Interviewer: The target is guanylate kinase from Eubacteriales: MKKGSLIVLSGPSGSGKGTVVGELVKNSDFCVSVSATTRSPRDGEKEGVNYFFKTKEEFIALIDNNELIEYAEYLGNFYGTPSKFVEEKRNEGKNVILEIEVVGAKNIKDKCPDATMIFLLPPSMSVLKERLQGRGTESPEQIKNRLERAKEELTYIGNYEHFVVNDDLNTTVNTIFNIIKGE

The starting design is a 69-residue minibinder: SVEEMLKEAKEILERLDKGLKMPKERKEYYEKNPPKNKILIENVEKNFKWFSEFKDYVLEMEREVKALQ

Structure prediction before any mutation:
């Protein structure tokens, strides 16, 4: 009986991460772990689907009871990975996807060195330029802002083993399947 | 200031050079350990292209900053 893989999938806004996860889980060998967070739900988000939405007190209880594999603070909110679901599904032989932010991904790498660490890159440089550049003419302040955003994009790349350019959805999904198979 | 922006661009370029090192190392690994599916080799080529284009973009910004002097 083969234990399923733990997969961390990260990527910046515009990388298409959610769509890729949606395609991956159509394969019955894959599932996604729903994270706990202290962030308030956004419009359209549902409890137990997007996140388990917790108060700070409830989140602290999860920490104290060792119910999280990892947790991290990001932009003033806590995010954490519930351990029970991940272990149960991996023991069933399912590959478990963690769709988490770059800080949480580092914590998983530190605690679970066997995790497959994948970073999605936006489909093209033009998409990246639009996200970094914004609309408008070039002032010195705009150049400074573009440089700052470019630096932020590169902060965590050293924590990932694999980079996948999401230019064609089917190709991206097949690339990820082959990375996980070790091919 | 122009000096601060040039320093920032240089730091970004150094990080991109490290990022370009990864696809080069992956390519070398696959040359010694051929994958069953060529899609993995194609992915390495996409990674190299993506990081190279990002570097070109930052180099263009660096030139724009120098033009402010």
């Amino acid at each position: 009986m083969k234990k399923g893989s733990l997969i961390v999938l990260s990527g910046p806004s515009g990388s298409g991460k959610g769509t890729v996860v949606g395609e991956l889980v159509k394969n019955s060998d894959f599932c996604v772990s729903v994270s706990a967070t202290t962030r308030s739900p956004r419009d359209g988000e549902k409890e137990g689907v997007n996140y388990f939405f917790k108060t700070k007190e409830e989140f602290i209880a999860l920490i104290d009871n060792n119910e999280l594999i990892e947790y991290a603070e990001y932009l003033g909110n806590f995010y954490g990975t519930p351990s029970k679901f991940v272990e149960e599904k991996r023991n069933e032989g399912k590959n478990v996807i963690l769709e988490i932010e770059v800080v949480g991904a580092k914590n998983i790498k530190d605690k679970c060195p066997d995790a497959t660490m994948i970073f999605l890159l936006p489909p093209s440089m033009s998409v990246l330029k639009e996200r970094l550049q914004g609309r408008g003419t070039e002032s010195p302040e705009q150049i400074k802002n573009r440089l700052e955003r470019a630096k932020e994009e590169l902060t965590y790349i050293g924590n990932y083993e694999h980079f996948v350019v999401n230019d064609d959805l089917n190709t991206t999904v097949n690339t990820i399947f082959n990375i996980i198979k070790g091919e | 200031s122009v000096e601060e922006m040039l320093k920032e661009a240089k730091e970004i370029l150094e990080r991109l050079d490290k990022g370009l090192k990864m696809p080069k190392e992956r390519k070398e690994y696959y040359e010694k350990n051929p994958p069953k599916n060529k899609i993995l080799i194609e992915n390495v080529e996409k990674n190299f292209k993506w990081f190279s284009e990002f570097k070109d973009y930052v180099l263009e910004m660096e030139r724009e900053v120098k033009a402010l002097q």

How does it sit?

Designer: Two binder helices lie against a largely helical face of the target. The first runs past the target's Leu147, Lys151 and Leu154. The second meets its strand around Phe163 and a hydrophobic patch around Met125. All structures and binding effects here are computed, not measured.

Interviewer: The first mutant combines K46I, N47G and Y57N. Binder Lys46 forms a salt bridge with target Asp167, Asn47 hydrogen-bonds to the Phe163 backbone, and Tyr57 rests on Met125, Lys129 and Leu132. Keep, cut, or indifferent?

Designer: Cut; predicted binding worsens sharply. The salt bridge and hydrogen bond disappear, and Asn57 reaches only Leu132. Any of these losses could contribute.

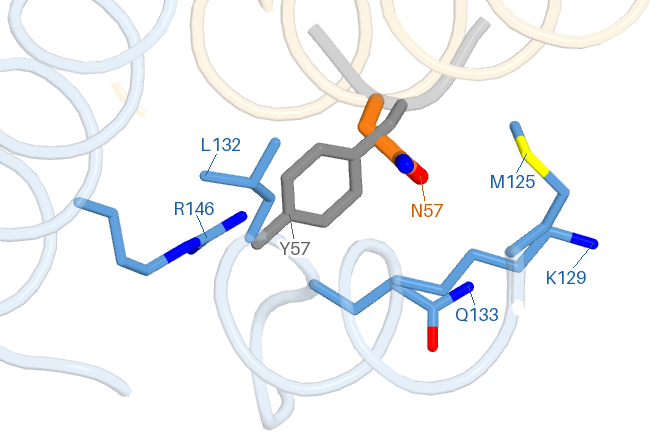
Y57N near target Met125, Lys129 and Leu132, with the old side chain gray, the new one orange and target residues blue. Here and below, any dashes link polar atoms that lie close in one sampled model; only those that persist from model to model count as bonds in the text.

Interviewer: Does N47T alone, at that same contact with Phe163, weaken or strengthen the grip?

Designer: Neither; the modelled grip is essentially unchanged. Threonine retains the backbone hydrogen bond, so its hydroxyl apparently substitutes for the amide. The starting design remains the current lead.

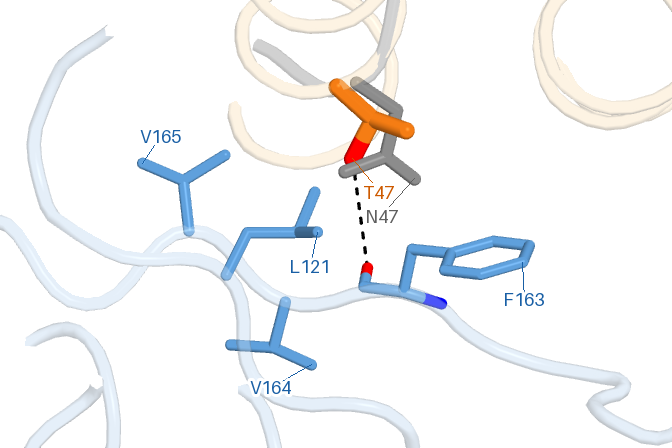
N47T beside target Phe163, Val164 and Val165.

Interviewer: Binder Gly19, in the first helix, has no lasting target contact. How does G19L fare?

Designer: It fares better in the prediction and becomes the current lead. Leucine reaches target Ile157, probably covering hydrophobic surface that glycine leaves bare. It also favors a helix more than glycine does.

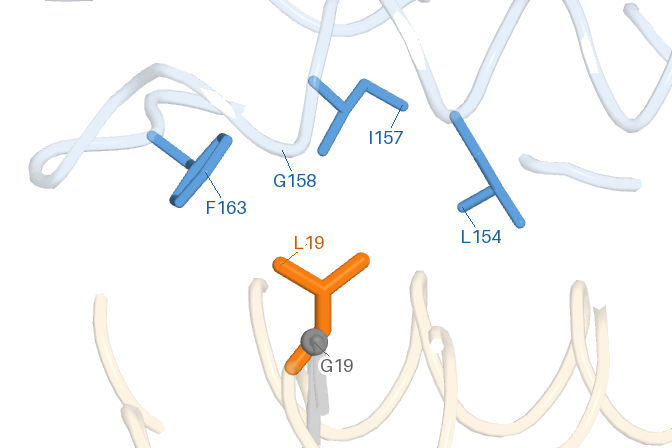
G19L near target Leu154, Ile157 and Phe163.

Interviewer: Give me a call on E8L, I12A and N37D. Binder Glu8 touches target Lys151, Ile12 touches Leu147, Lys151 and Leu154, and loop residue Asn37 meets Asn178.

Designer: Keep all three; predicted binding improves. Leu8 lies against Leu147 and Glu148, Ala12 retains Lys151, and Asp37 stays by Asn178. Binder Glu4 also gains a salt bridge to Lys144. Leucine may take over hydrophobic coverage from position 12, but no change is isolated.

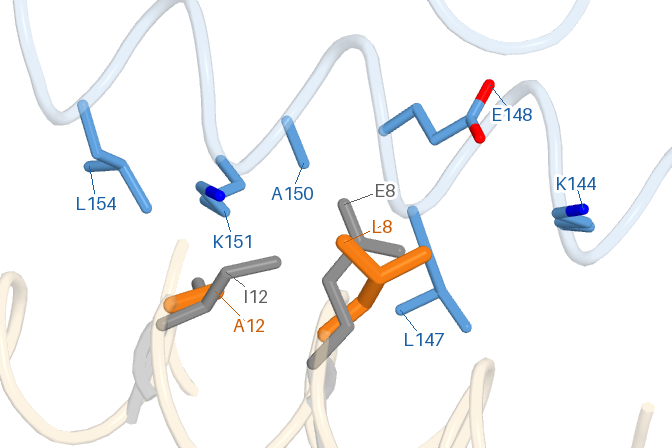
E8L and I12A facing target Leu147, Glu148 and Lys151.

Interviewer: Binder Leu19 now contacts target Ile157 and Phe163, Leu40 contacts Asn178 and Ile179, and Leu68 contacts Pro140. Do L19F, L40V and L68T weaken or strengthen the grip?

Designer: They weaken the predicted grip. Phe19 adds Leu154 and Gly158, but Val40 loses Ile179 and Thr68 leaves Pro140. Shortening two leucines may cost more than the ring offers, or the ring may fit poorly.

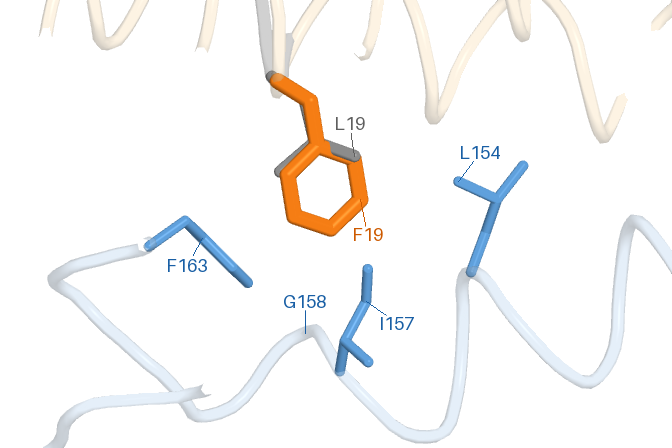
L19F among target Leu154, Ile157, Gly158 and Phe163.

Interviewer: Next come R15Q, F51Y and F54G. Binder Arg15 touches target Lys151 and Leu154 and hydrogen-bonds to Thr155. Phe51 meets Ile157 and Phe163, while Phe54 sits among Met125, Leu128, Leu132, Ala150 and Leu154. How does this compare with the current lead?

Designer: It is predicted to fare worse. Gln15 retains only Leu154, and Tyr51 and Gly54 merely graze the target. Emptying the hydrophobic pocket at 54 is a plausible cause, though the other changes may share responsibility.

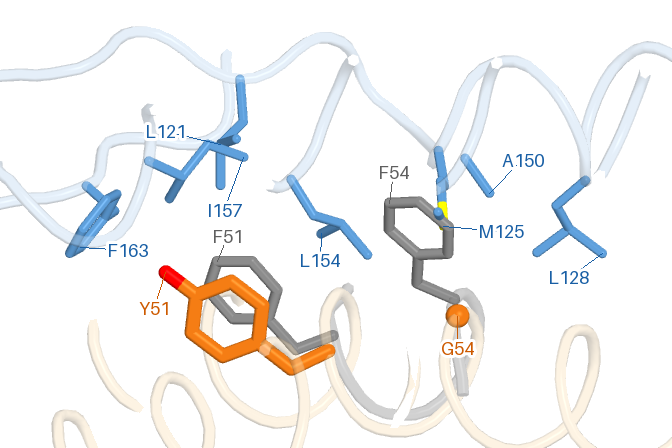
F54G and F51Y near target Met125, Leu128, Ile157 and Phe163.

Interviewer: Your call on R26Q, N43F and V65M? Binder Arg26 brushes target Glu161 and His162, Asn43 hydrogen-bonds to the Phe163 backbone and touches Thr175, and Val65 skims Ile143 and Leu147.

Designer: Cut; computed binding drops steeply. Gln26 loses contact and Met65 stays marginal. Phe43 touches Val164 and Thr175, but its ring cannot replace the hydrogen bond, which suggests that the target's strand edge prefers a polar partner.

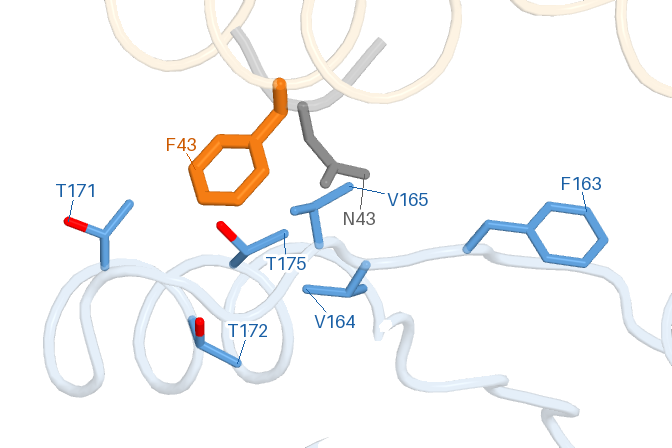
N43F beside target Phe163, Val164 and Thr175.

Interviewer: Do E11P, R26E and M61P weaken or strengthen the grip? Binder Glu11 forms a salt bridge with target Lys151, Arg26 has that light contact, and Met61 rests on Arg146 and Leu147.

Designer: They greatly weaken it in the model. Pro11 and Glu26 have no lasting contacts, and Pro61 only brushes Lys151. Proline lacks the backbone hydrogen a helix needs, so one in each helix probably distorts both.

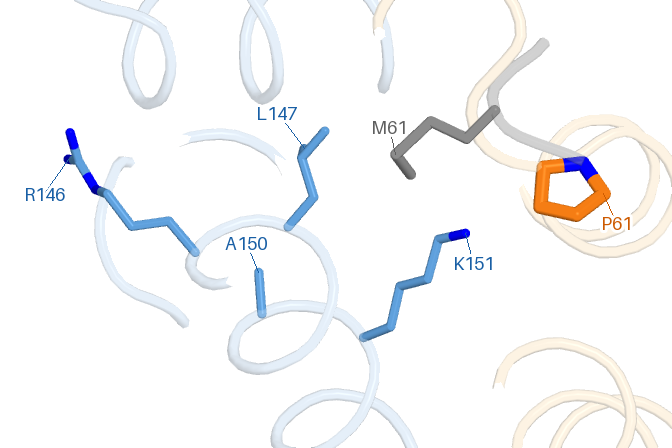
M61P near target Arg146, Leu147 and Lys151.

Interviewer: Binder Trp50 nestles among target Leu121, Pro122, Ser124, Met125, Leu128 and Val165, and hydrogen-bonds to the Pro122 backbone. How does W50F fare?

Designer: About equally in the prediction, so tryptophan stays. Phenylalanine gives up the hydrogen bond and Val165 but preserves the rest. Filling the pocket seems to matter more than that bond.

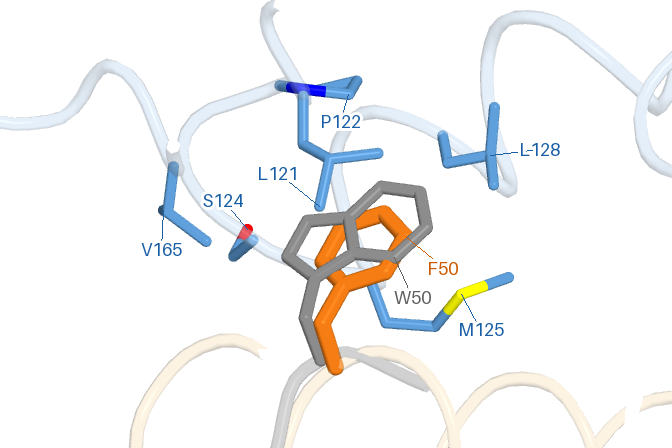
W50F among target Leu121, Pro122, Met125 and Leu128.

Interviewer: Keep, cut, or indifferent on R15Y, replacing the binder arginine that meets target Lys151, Leu154 and Thr155?

Designer: Indifferent; predicted binding is flat, and the current lead stands. Tyrosine lies against Leu154 and Thr155 without the hydrogen bond, so neither that bond nor the positive charge appears essential.

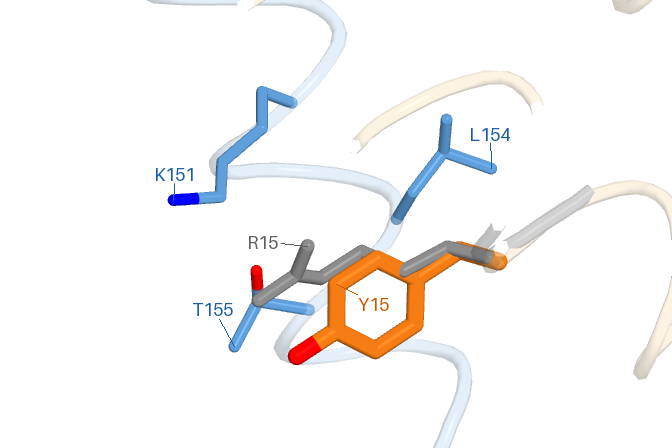
R15Y beside target Lys151, Leu154 and Thr155.

Interviewer: Binder Met22 touches target Glu161 and Phe163, Ile39 touches Thr171, Asn174, Thr175 and Asn178, and Val65 remains marginal. Do M22R, I39V and V65A weaken or strengthen the grip?

Designer: They strengthen the predicted grip, and all three carry forward. Arg22 hydrogen-bonds to the backbone of Gly158 and Tyr160, Val39 gives up Thr171, and Ala65 just skims Ile143. Arginine suits exposed backbone carbonyls, a possible explanation, though it is never tried alone.

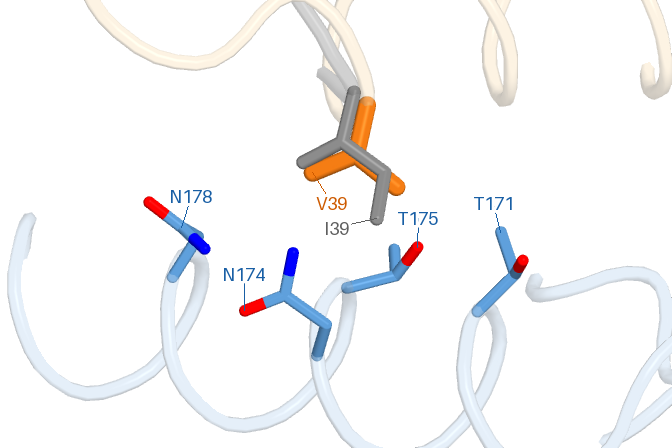
I39V facing target Thr171, Asn174, Thr175 and Asn178.

Interviewer: How do A12P, L40R and E64R fare? Binder Ala12 touches target Lys151, Leu40 meets Asn178 and Ile179, and Glu64 sits near the similarly charged Glu138.

Designer: Far worse, by prediction. Arg40 and Arg64 form salt bridges with Glu183 and Glu138, and Pro12 still touches Lys151, so the contacts explain little. A proline within the first helix, or the loss of Ile179 from position 40, may outweigh the new charge pairs.

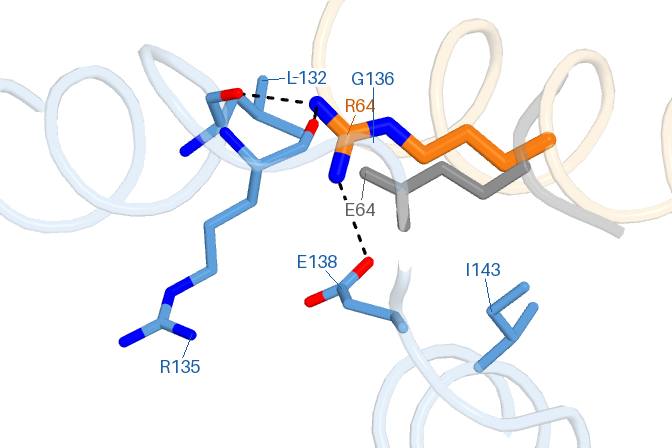
E64R near target Arg135, Glu138 and Ile143.

Interviewer: Your call on L19P, K46E and F54L? Binder Leu19 now meets target Gly158 and Phe163, Lys46 pairs with Asp167, and Phe54 fills its pocket between Met125 and Leu154.

Designer: Cut; modelled binding is much poorer. Pro19 loses contact, Glu46 forfeits the salt bridge, and Leu54 reaches only Met125 and Leu154. Helix distortion, charge reversal and an underfilled pocket are all candidates.

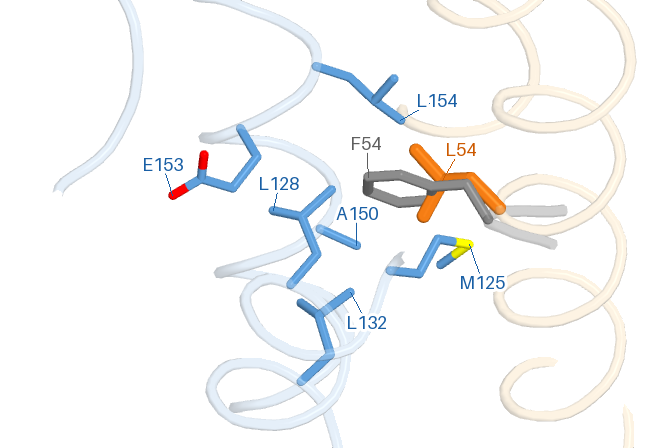
F54L among target Met125, Leu132, Ala150 and Leu154.

Interviewer: Binder Asp37 hydrogen-bonds to target Asn174, Leu40 touches Asn178 and Ile179, and Glu53 hydrogen-bonds to the Met125 backbone. Do D37T, L40S and E53L weaken or strengthen the grip?

Designer: They weaken the predicted grip severely, and the binder adopts a different pose. Thr37 now hydrogen-bonds to His162 and touches Ile179, while Ser40 and Leu53 lose contact. The original residues may help position the binder, but the shift obscures individual effects.

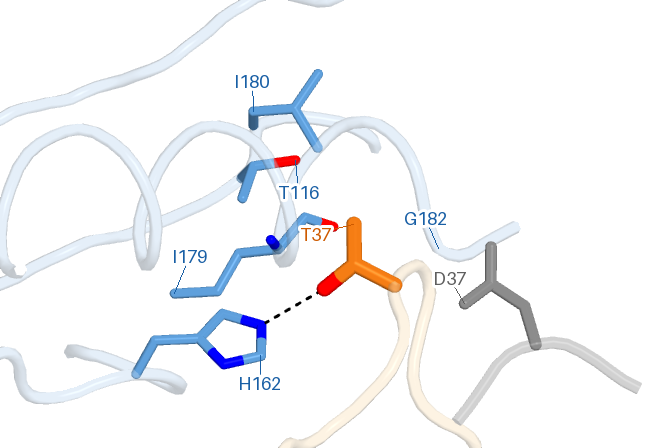
D37T near target His162 and Ile179, with the old binder overlaid on the new pose.

Interviewer: How do L19V, V39I and N47D fare? Binder Leu19 contacts target Gly158 and Phe163, Val39 contacts Asn174, Thr175 and Asn178, and Asn47 bonds to the Phe163 backbone.

Designer: They are predicted to fare worse. Val19 trades Gly158 for Leu154, Ile39 regains Thr171, and Asp47 loses the hydrogen bond. Unlike asparagine or threonine, a charged aspartate cannot donate one, which may be part of the cost.

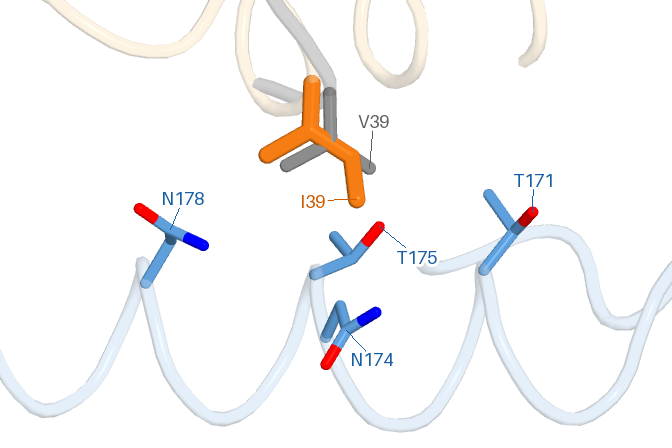
V39I beside target Thr171, Asn174, Thr175 and Asn178.

Interviewer: Which design is best overall?

Designer: The one carrying E8L, I12A, G19L, M22R, N37D, I39V and V65A. It has a confidently modelled interface and is predicted to bind far better than the start: SVEEMLKLAKEALERLDKLLKRPKERKEYYEKNPPKDKVLIENVEKNFKWFSEFKDYVLEMEREAKALQ

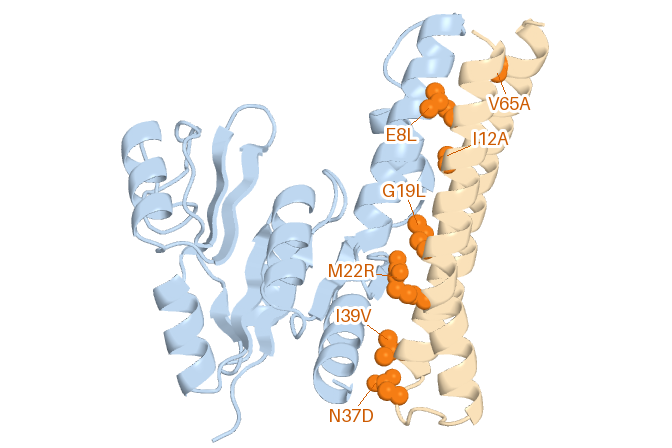
The final complex, with the target pale blue, the binder pale orange and side chains that differ from the start as orange spheres.

Interviewer: What does this target want from a binder?

Designer: The predictions favor aromatic residues at binder positions 50, 51, 54 and 57, covering the target's surface around Leu121, Met125, Leu132 and Ile157. Either tryptophan or phenylalanine serves at 50. Leucine at 19, near Ile157 and Phe163, is the only improvement isolated to a single change. Leucines at 8 and 40 and methionine at 61 extend the hydrophobic contact.

Around that core, they favor hydrogen-bond donors facing the target's backbone: asparagine at 43, asparagine or threonine at 47, and arginine at 22. Lys46 complements target Asp167, Glu11 complements Lys151, and position 15 accepts arginine or tyrosine.

They disfavor prolines within the helices, smaller residues at 54 or 57, and removing the donors along the strand. Most of that evidence comes from combined changes, so the pattern is firmer than any single attribution.